Q: What surface does this antibody Fv cover on its target, a PDZ domain-containing protein from Alphaproteobacteria?

Target: MAPPGGAPAPVSAAAPAAAAPTGPVVDPKRLMAQASLRPRMDGLRIKGFTLAARGDGAALRAAGLQSGDVILAVNGAELNSLQGLSQLSGELSGSSAAEIRFERNGQVQTTTIRTGP

Starting design: VH: DVQLQESGPSLVKPSQTLSLTCSVTGDSVSSKSWSWIRKFPGNRLEYMGYVSSSGSATYNPSLKSRISITRDTSKNQYYLDLNSVTTEDTATYYCANLDLDYWGQGTLVTVSA VL: DIVLTQSPATLSVTPGNSVSLSCRASQSVFEFLHWYQQKSHESPRLLIKYADELESGIPSRFSGSGSGTDFTLSINSVETEDFGMYFCQQLSNGLYTFGGGTKLEIK

A: It covers a strand and loop running from Arg38 to Leu44, plus nearby Phe49 and the helical residues Leu82 and Leu85. Binder residues are marked HC or LC, for heavy or light chain, and numbered sequentially along each; unmarked residues are the target's. All structures and binding effects are model predictions, and experiments could show otherwise.

Q: LC Phe30 rests on Leu82 and Leu85, and LC Gly94 grazes Leu44. What do LC Phe30Leu and LC Gly94Asn do?

A: The pair is predicted to be neutral, so the parent stays. LC Leu30 lies against Leu85 and Ser86, and LC Asn94 against Leu44 and Arg45. Gains and losses may cancel.

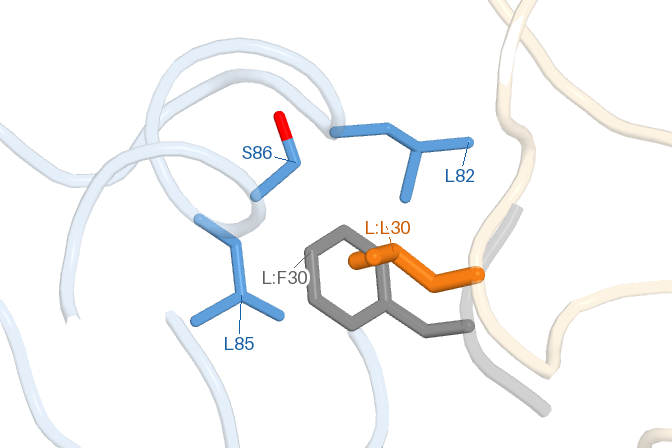
LC Phe30Leu near Leu82, Leu85 and Ser86, with the old side chain gray, the new one orange and target residues blue. Throughout, dashed lines are the polar contacts of just the one model drawn; a bond that most other predictions lack is treated as absent in the text.

Q: What about LC Phe32Leu, LC Tyr50Gln, LC Glu53Tyr and LC Gln90Asn? LC Phe32 contacts Arg38, Pro39, Phe49, Leu82 and Leu85. LC Tyr50 lies against Arg38, LC Glu53 salt-bridges it, and LC Gln90 has no stable contact.

A: Computed binding goes down sharply, and no reliable pose emerges. Altering so many partners of Arg38 together may be responsible.

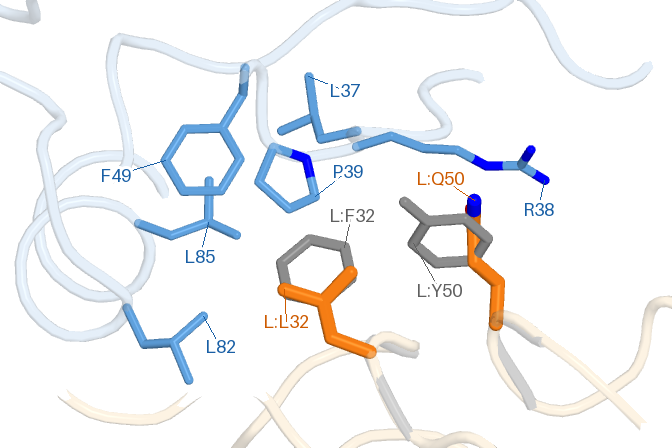
LC Phe32Leu and LC Tyr50Gln overlaid on the parent's pose near Arg38, Pro39 and Phe49.

Q: HC Leu98 covers Gly43 and Leu44. Suppose HC Leu98Pro accompanies LC Tyr50Phe, beside Arg38.

A: That is expected to be a much weaker binder, with uncertain placement. Proline could distort CDR-H3, though the lost tyrosine hydroxyl may also matter.

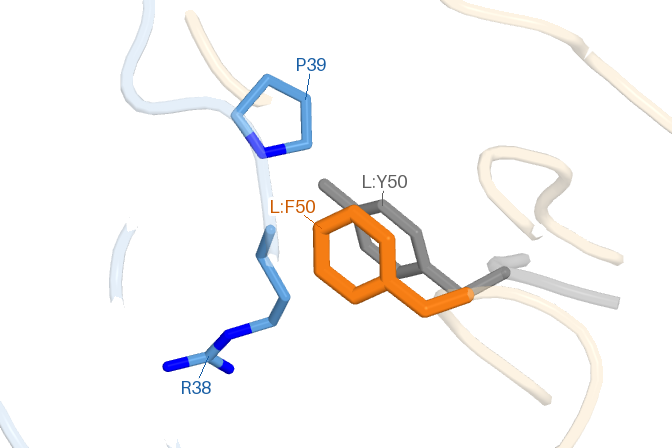
LC Tyr50Phe near Arg38 and Pro39.

Q: LC Val29 only brushes Leu82, as LC Gly94 does Leu44. How do LC Val29Leu and LC Gly94Glu fare?

A: They are predicted to boost binding, and this variant becomes the parent. LC Glu94 lies against Leu44 and Arg45 and forms a salt bridge with the arginine, while LC Leu29 remains marginal. LC Glu31 also gains a bridge to Arg38, and LC Tyr50 reaches Pro39. The added charge pairing is a plausible cause, though neither change is isolated.

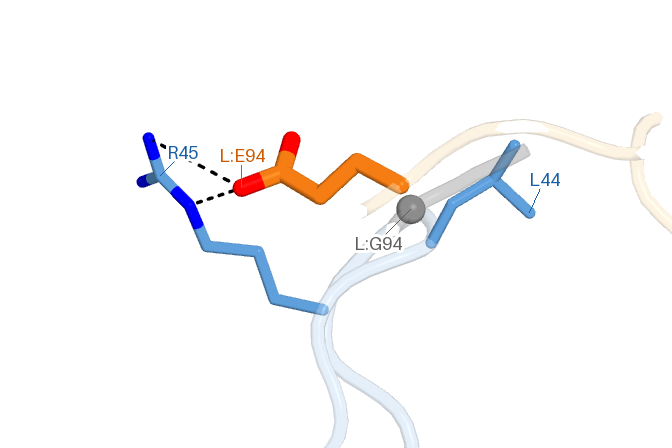
LC Gly94Glu beside Leu44 and Arg45.

Q: Consider HC Leu98Phe, LC Phe30Tyr, LC Phe32Trp and LC Tyr50Trp. The old residues touch, respectively, Gly43 and Leu44; the Leu82 helix; Leu37, Pro39, Phe49 and that helix; and Arg38 and Pro39.

A: The variant ranks far lower and has no dependable pose. Every replacement is larger, so crowding is a reasonable guess.

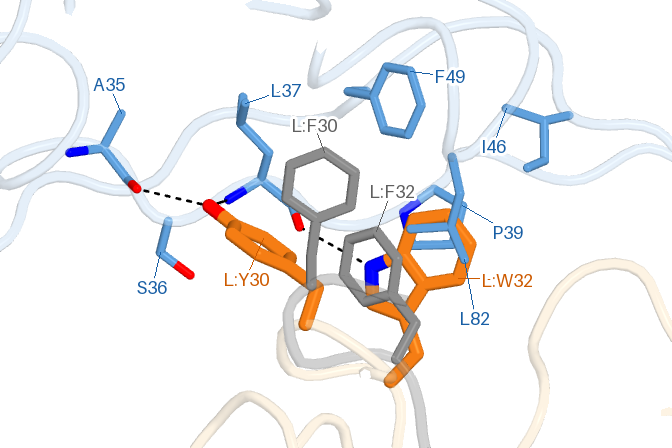
LC Phe32Trp and LC Phe30Tyr near Leu37, Pro39, Phe49 and Leu82.

Q: LC Leu91 contacts Met41 and Leu44, and LC Tyr96 also meets Leu44. What follows from LC Leu91Phe with LC Tyr96Leu?

A: Computed binding goes down. LC Phe91 keeps Met41 but trades Leu44 for Ile46, LC Leu96 still touches Leu44, and LC Phe32 loses Leu37. The original shapes probably enclose Leu44 better.

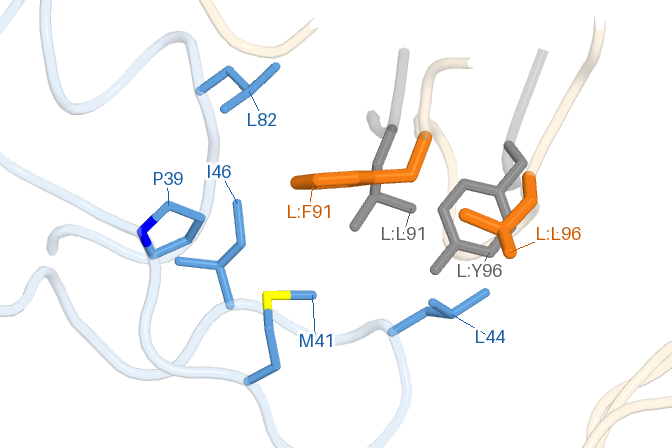
LC Leu91Phe and LC Tyr96Leu around Met41, Leu44 and Ile46.

Q: What of HC Leu98Arg, LC Glu31Arg, LC Phe32Trp and LC Glu53Gln? Both glutamates pair with Arg38, and LC Glu31 with Arg54 too. HC Leu98 sits on Gly43 and Leu44, and LC Phe32 on the patch around Pro39.

A: The set is predicted to be strongly deleterious, and the model cannot settle on a pose. Removing acids and adding positive charge opposite arginines likely contributes.

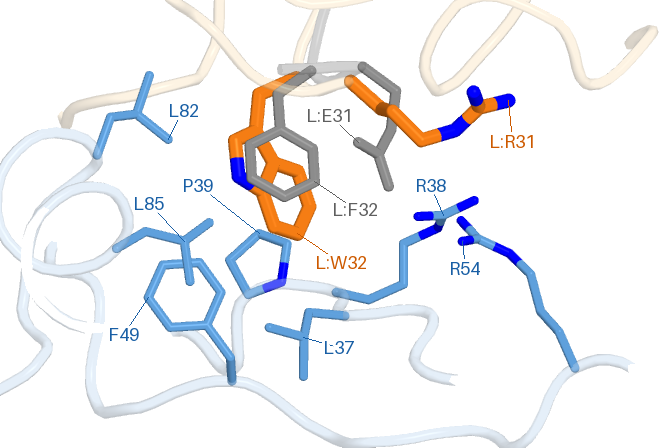
LC Phe32Trp and LC Glu31Arg overlaid on the parent's pose near Arg38, Phe49 and Arg54.

Q: LC Glu94 contacts Leu44 and bridges to Arg45, while LC Leu95 skims Leu44. How about LC Glu94Trp and LC Leu95Pro?

A: They are predicted to diminish binding greatly, leaving the pose unresolved. Tryptophan cannot form the salt bridge, and proline may reshape CDR-L3.

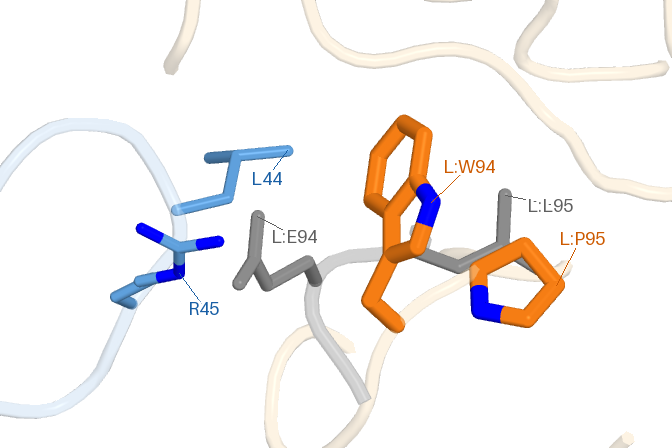
LC Glu94Trp and LC Leu95Pro overlaid on the parent's pose beside Leu44 and Arg45.

Q: Take HC Leu98Arg, LC Leu29Ile, LC Phe30Leu and LC Phe32His. HC Leu98 covers Gly43 and Leu44, LC Leu29 grazes Leu82, and the phenylalanines span the helix and the Pro39 patch.

A: This ranks far below the parent, without a trustworthy pose. LC Leu30 appeared in a neutral variant, so suspicion falls more on the polar arginine and histidine facing nonpolar surface.

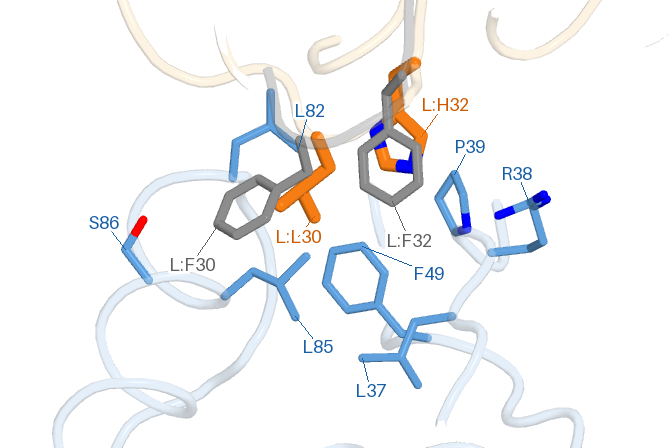
LC Phe32His and LC Phe30Leu overlaid on the parent's pose near Pro39, Phe49, Leu82 and Leu85.

Q: LC Glu53 pairs with Arg38, and LC Glu94 with Arg45. What happens with LC Glu53Asp and LC Glu94Asp?

A: A weaker binder is expected. LC Asp53 hardly reaches Arg38, and LC Glu31 loses its bridge there too. LC Asp94 keeps the Arg45 bridge but leaves Leu44. With charge unchanged, aspartate's shorter reach is the likely cost.

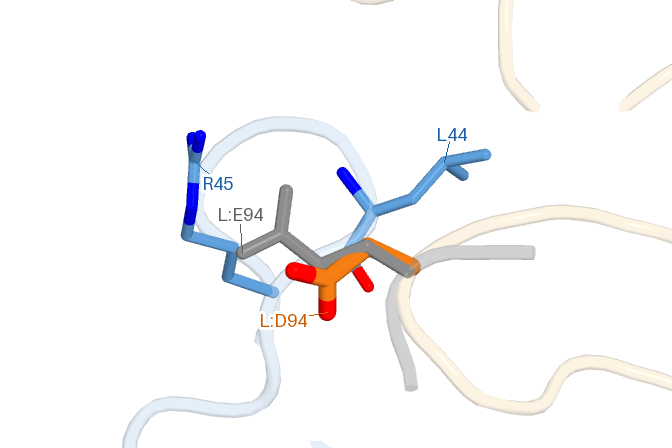
LC Glu94Asp beside Leu44 and Arg45.

Q: And HC Ser33Tyr, HC Thr58Ser, HC Asp99Asn and LC Phe32Ile? The HC residues have no consistent contacts, whereas LC Phe32 touches Leu37, Pro39, Phe49, Leu82 and Leu85.

A: The combination is predicted to be beneficial and becomes the parent. HC Tyr33 hydrogen-bonds to Asp42 and rests on Gly43, and LC Leu91 adds Ile46. HC Ser58 and HC Asn99 still make no stable contact. LC Ile32 keeps only Pro39, while LC Phe30 loses Leu82, LC Tyr50 loses Pro39, and LC Glu31 loses its Arg38 bridge. A better hold on the loop may outweigh those losses, but no single change can be credited.

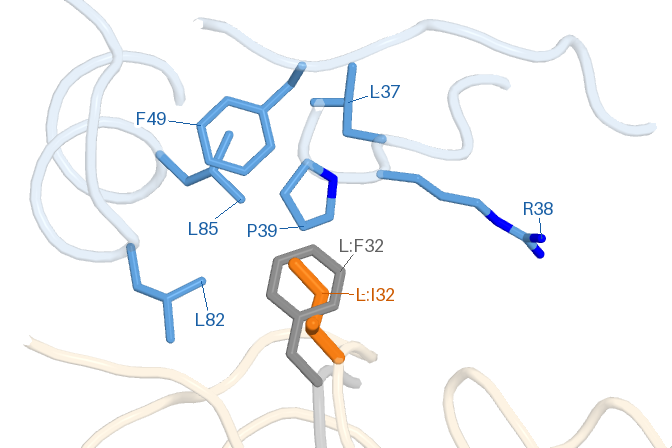
LC Phe32Ile near Pro39, Phe49, Leu82 and Leu85.

Q: HC Tyr50 lies over Gly43 and Leu44, LC Ser28 and LC Leu29 brush Leu82, and LC Glu94 contacts Leu44 and Arg45. What do HC Tyr50Lys, LC Ser28Asn, LC Leu29Gly and LC Glu94Tyr give?

A: Computed binding drops steeply, with no convincing pose. Lysine may cover Leu44 poorly, and glycine could loosen CDR-L1.

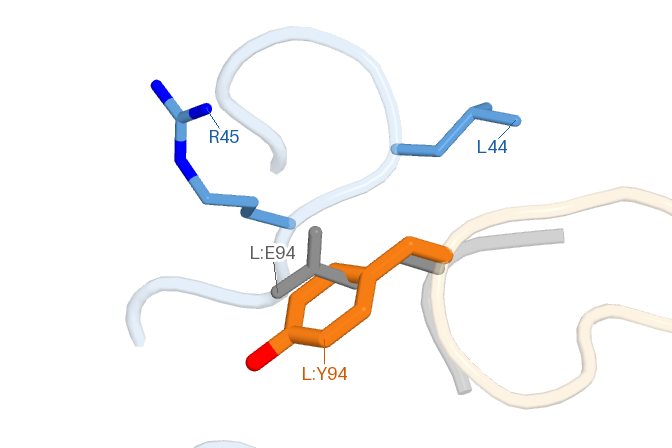
LC Glu94Tyr overlaid on the parent's pose beside Leu44 and Arg45.

Q: How do HC Leu98Ser, LC Ser28Leu, LC Leu29Arg and LC Ile32Arg compare? HC Leu98 contacts Gly43 and Leu44, LC Ser28 and LC Leu29 skim Leu82, and LC Ile32 touches Pro39.

A: They rank much lower, and placement is uncertain. Serine offers Leu44 little nonpolar surface, and the arginines may be repelled by Arg38.

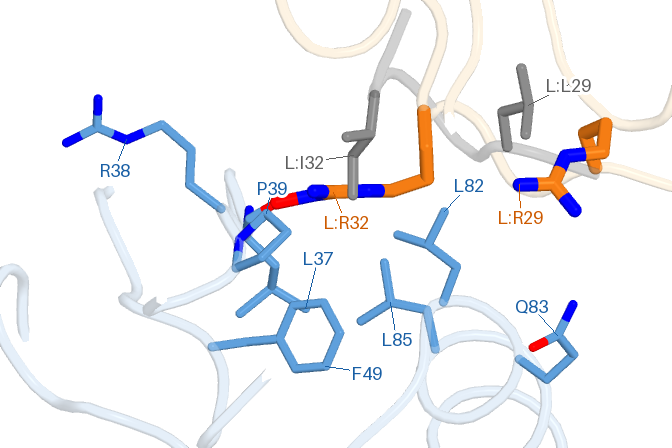
LC Ile32Arg and LC Leu29Arg near Arg38, Pro39 and Leu82.

Q: LC Phe30 now rests on Leu85 and Ser86, and LC Glu94 on Leu44 and Arg45. What about LC Phe30Trp with LC Glu94Gly?

A: These are predicted to diminish binding. LC Trp30 contacts Met32 and Leu85, LC Gly94 only grazes Leu44, and LC Leu91 loses Ile46. The larger ring apparently fails to make up for the missing glutamate.

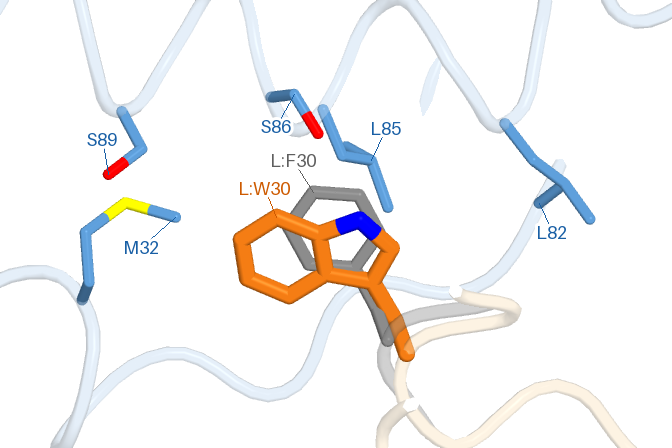
LC Phe30Trp near Met32, Leu85 and Ser86.

Q: LC Ser28 is at the edge of Leu82, and LC Tyr50 lies against Arg38. What is the effect of LC Ser28Thr and LC Tyr50Leu?

A: Computed binding goes down a long way. Neither new residue holds a contact, LC Glu53 loses its salt bridge, LC Ile32 leaves Pro39, and LC Phe30 exchanges Ser86 for Leu82. The flat tyrosine ring may help position Arg38 for the glutamate.

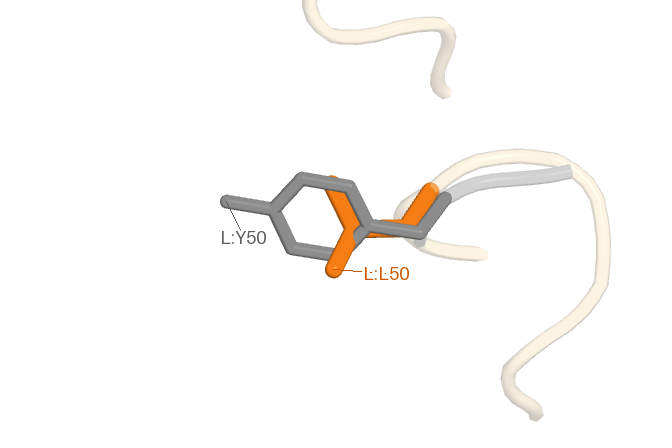
LC Tyr50Leu with the parent overlaid on the variant's pose, and no target residue close enough to draw.

Q: HC Tyr50 covers Gly43 and Leu44, and LC Tyr50 meets Arg38. Suppose the changes are HC Tyr50Thr and LC Tyr50Gln.

A: A far weaker binder is expected. The pose moves, and although LC Gln50 still touches Arg38, HC Thr50 scarcely reaches Leu44. HC Tyr33 loses its Asp42 hydrogen bond, HC Tyr47 loses Leu44, and LC Leu91 loses Met41. Threonine is probably too small to support the loop.

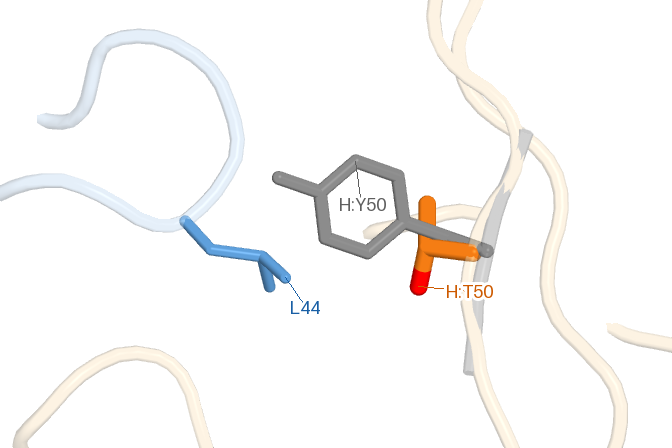
HC Tyr50Thr near Leu44, with the parent overlaid on the variant's pose.

Q: What about HC Tyr33Phe, LC Tyr50Trp, LC Glu53Asp and LC Tyr96Phe? HC Tyr33 engages Asp42 and Gly43, LC Tyr50 and LC Glu53 hold Arg38, and LC Tyr96 touches Leu44.

A: Together they are predicted to be deleterious. HC Phe33 keeps Gly43 but cannot hydrogen-bond to Asp42. LC Trp50 contacts Arg38 and Pro39, LC Phe96 keeps Leu44, and LC Asp53 does bridge to Arg38 here. The lost hydrogen bond is the clearest suspect.

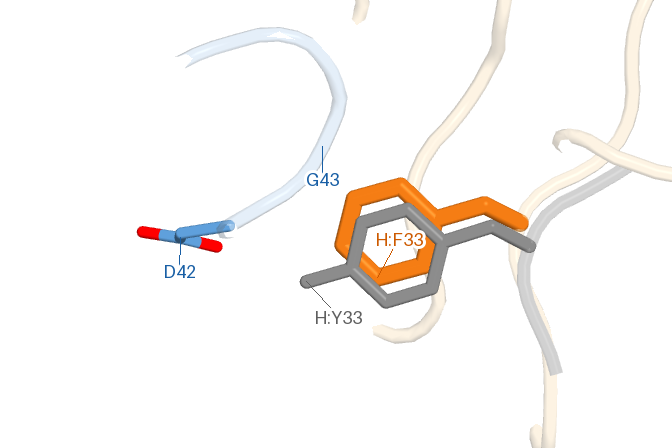
HC Tyr33Phe beside Asp42 and Gly43.

Q: HC Tyr50 contacts Gly43 and Leu44, and LC Leu91 contacts Met41, Leu44 and Ile46. How do HC Tyr50Phe and LC Leu91Lys fare?

A: The variant ranks far lower. HC Phe50 keeps only Leu44, LC Lys91 just brushes Met41, and LC Glu94 loses Leu44 and Arg45. A charge in this hydrophobic cluster is probably costly, though the missing hydroxyl may contribute.

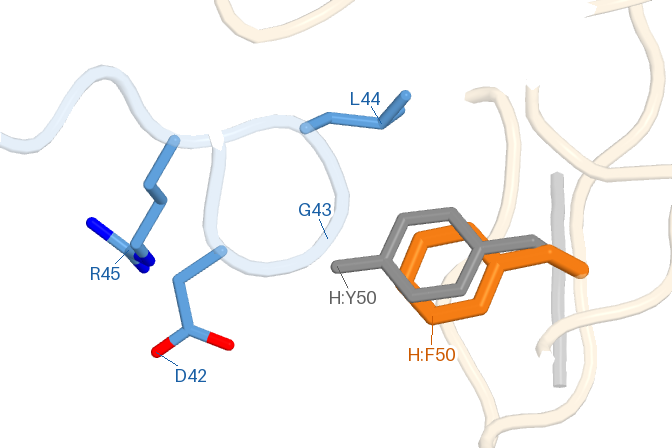
HC Tyr50Phe near Gly43 and Leu44.

Q: Which design comes out best overall?

A: The one carrying HC Ser33Tyr, HC Thr58Ser, HC Asp99Asn, LC Val29Leu, LC Phe32Ile and LC Gly94Glu. It is expected to be a much stronger binder than the start, and its interface is modelled with confidence.

Final design: VH: DVQLQESGPSLVKPSQTLSLTCSVTGDSVSSKYWSWIRKFPGNRLEYMGYVSSSGSASYNPSLKSRISITRDTSKNQYYLDLNSVTTEDTATYYCANLNLDYWGQGTLVTVSA VL: DIVLTQSPATLSVTPGNSVSLSCRASQSLFEILHWYQQKSHESPRLLIKYADELESGIPSRFSGSGSGTDFTLSINSVETEDFGMYFCQQLSNELYTFGGGTKLEIK

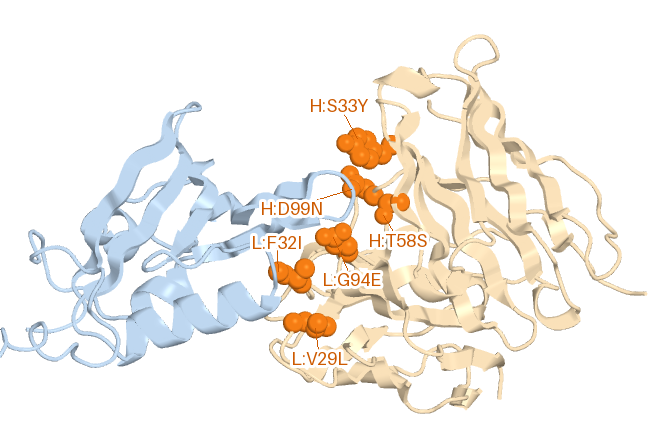
The whole final complex, with the target pale blue, the binder pale orange and side chains that differ from the start as orange spheres.

Q: What does this target want from a binder?

A: The predictions favor enclosing Leu44 with aromatic and aliphatic side chains: HC Tyr47, HC Tyr50, HC Leu98, LC Tyr96 and LC Leu91, which also reaches Met41 and Ile46. They favor HC Tyr33 for its hydrogen bond to Asp42, a ring and an acid at Arg38 from LC Tyr50 and LC Glu53, and LC Glu94 alongside Leu44 and Arg45. Nonpolar LC Phe30 and LC Ile32 cover Leu85 and Pro39, with some apparent freedom in size.

They disfavor positive charge near the arginines or the Leu44 cluster, proline in the CDR3 loops, shortening both glutamates, enlarging several contact residues at once, and giving up the ring at either Tyr50. Every variant replacing HC Leu98 also ranks far lower. Since changes always come in groups, each single-position preference remains an inference.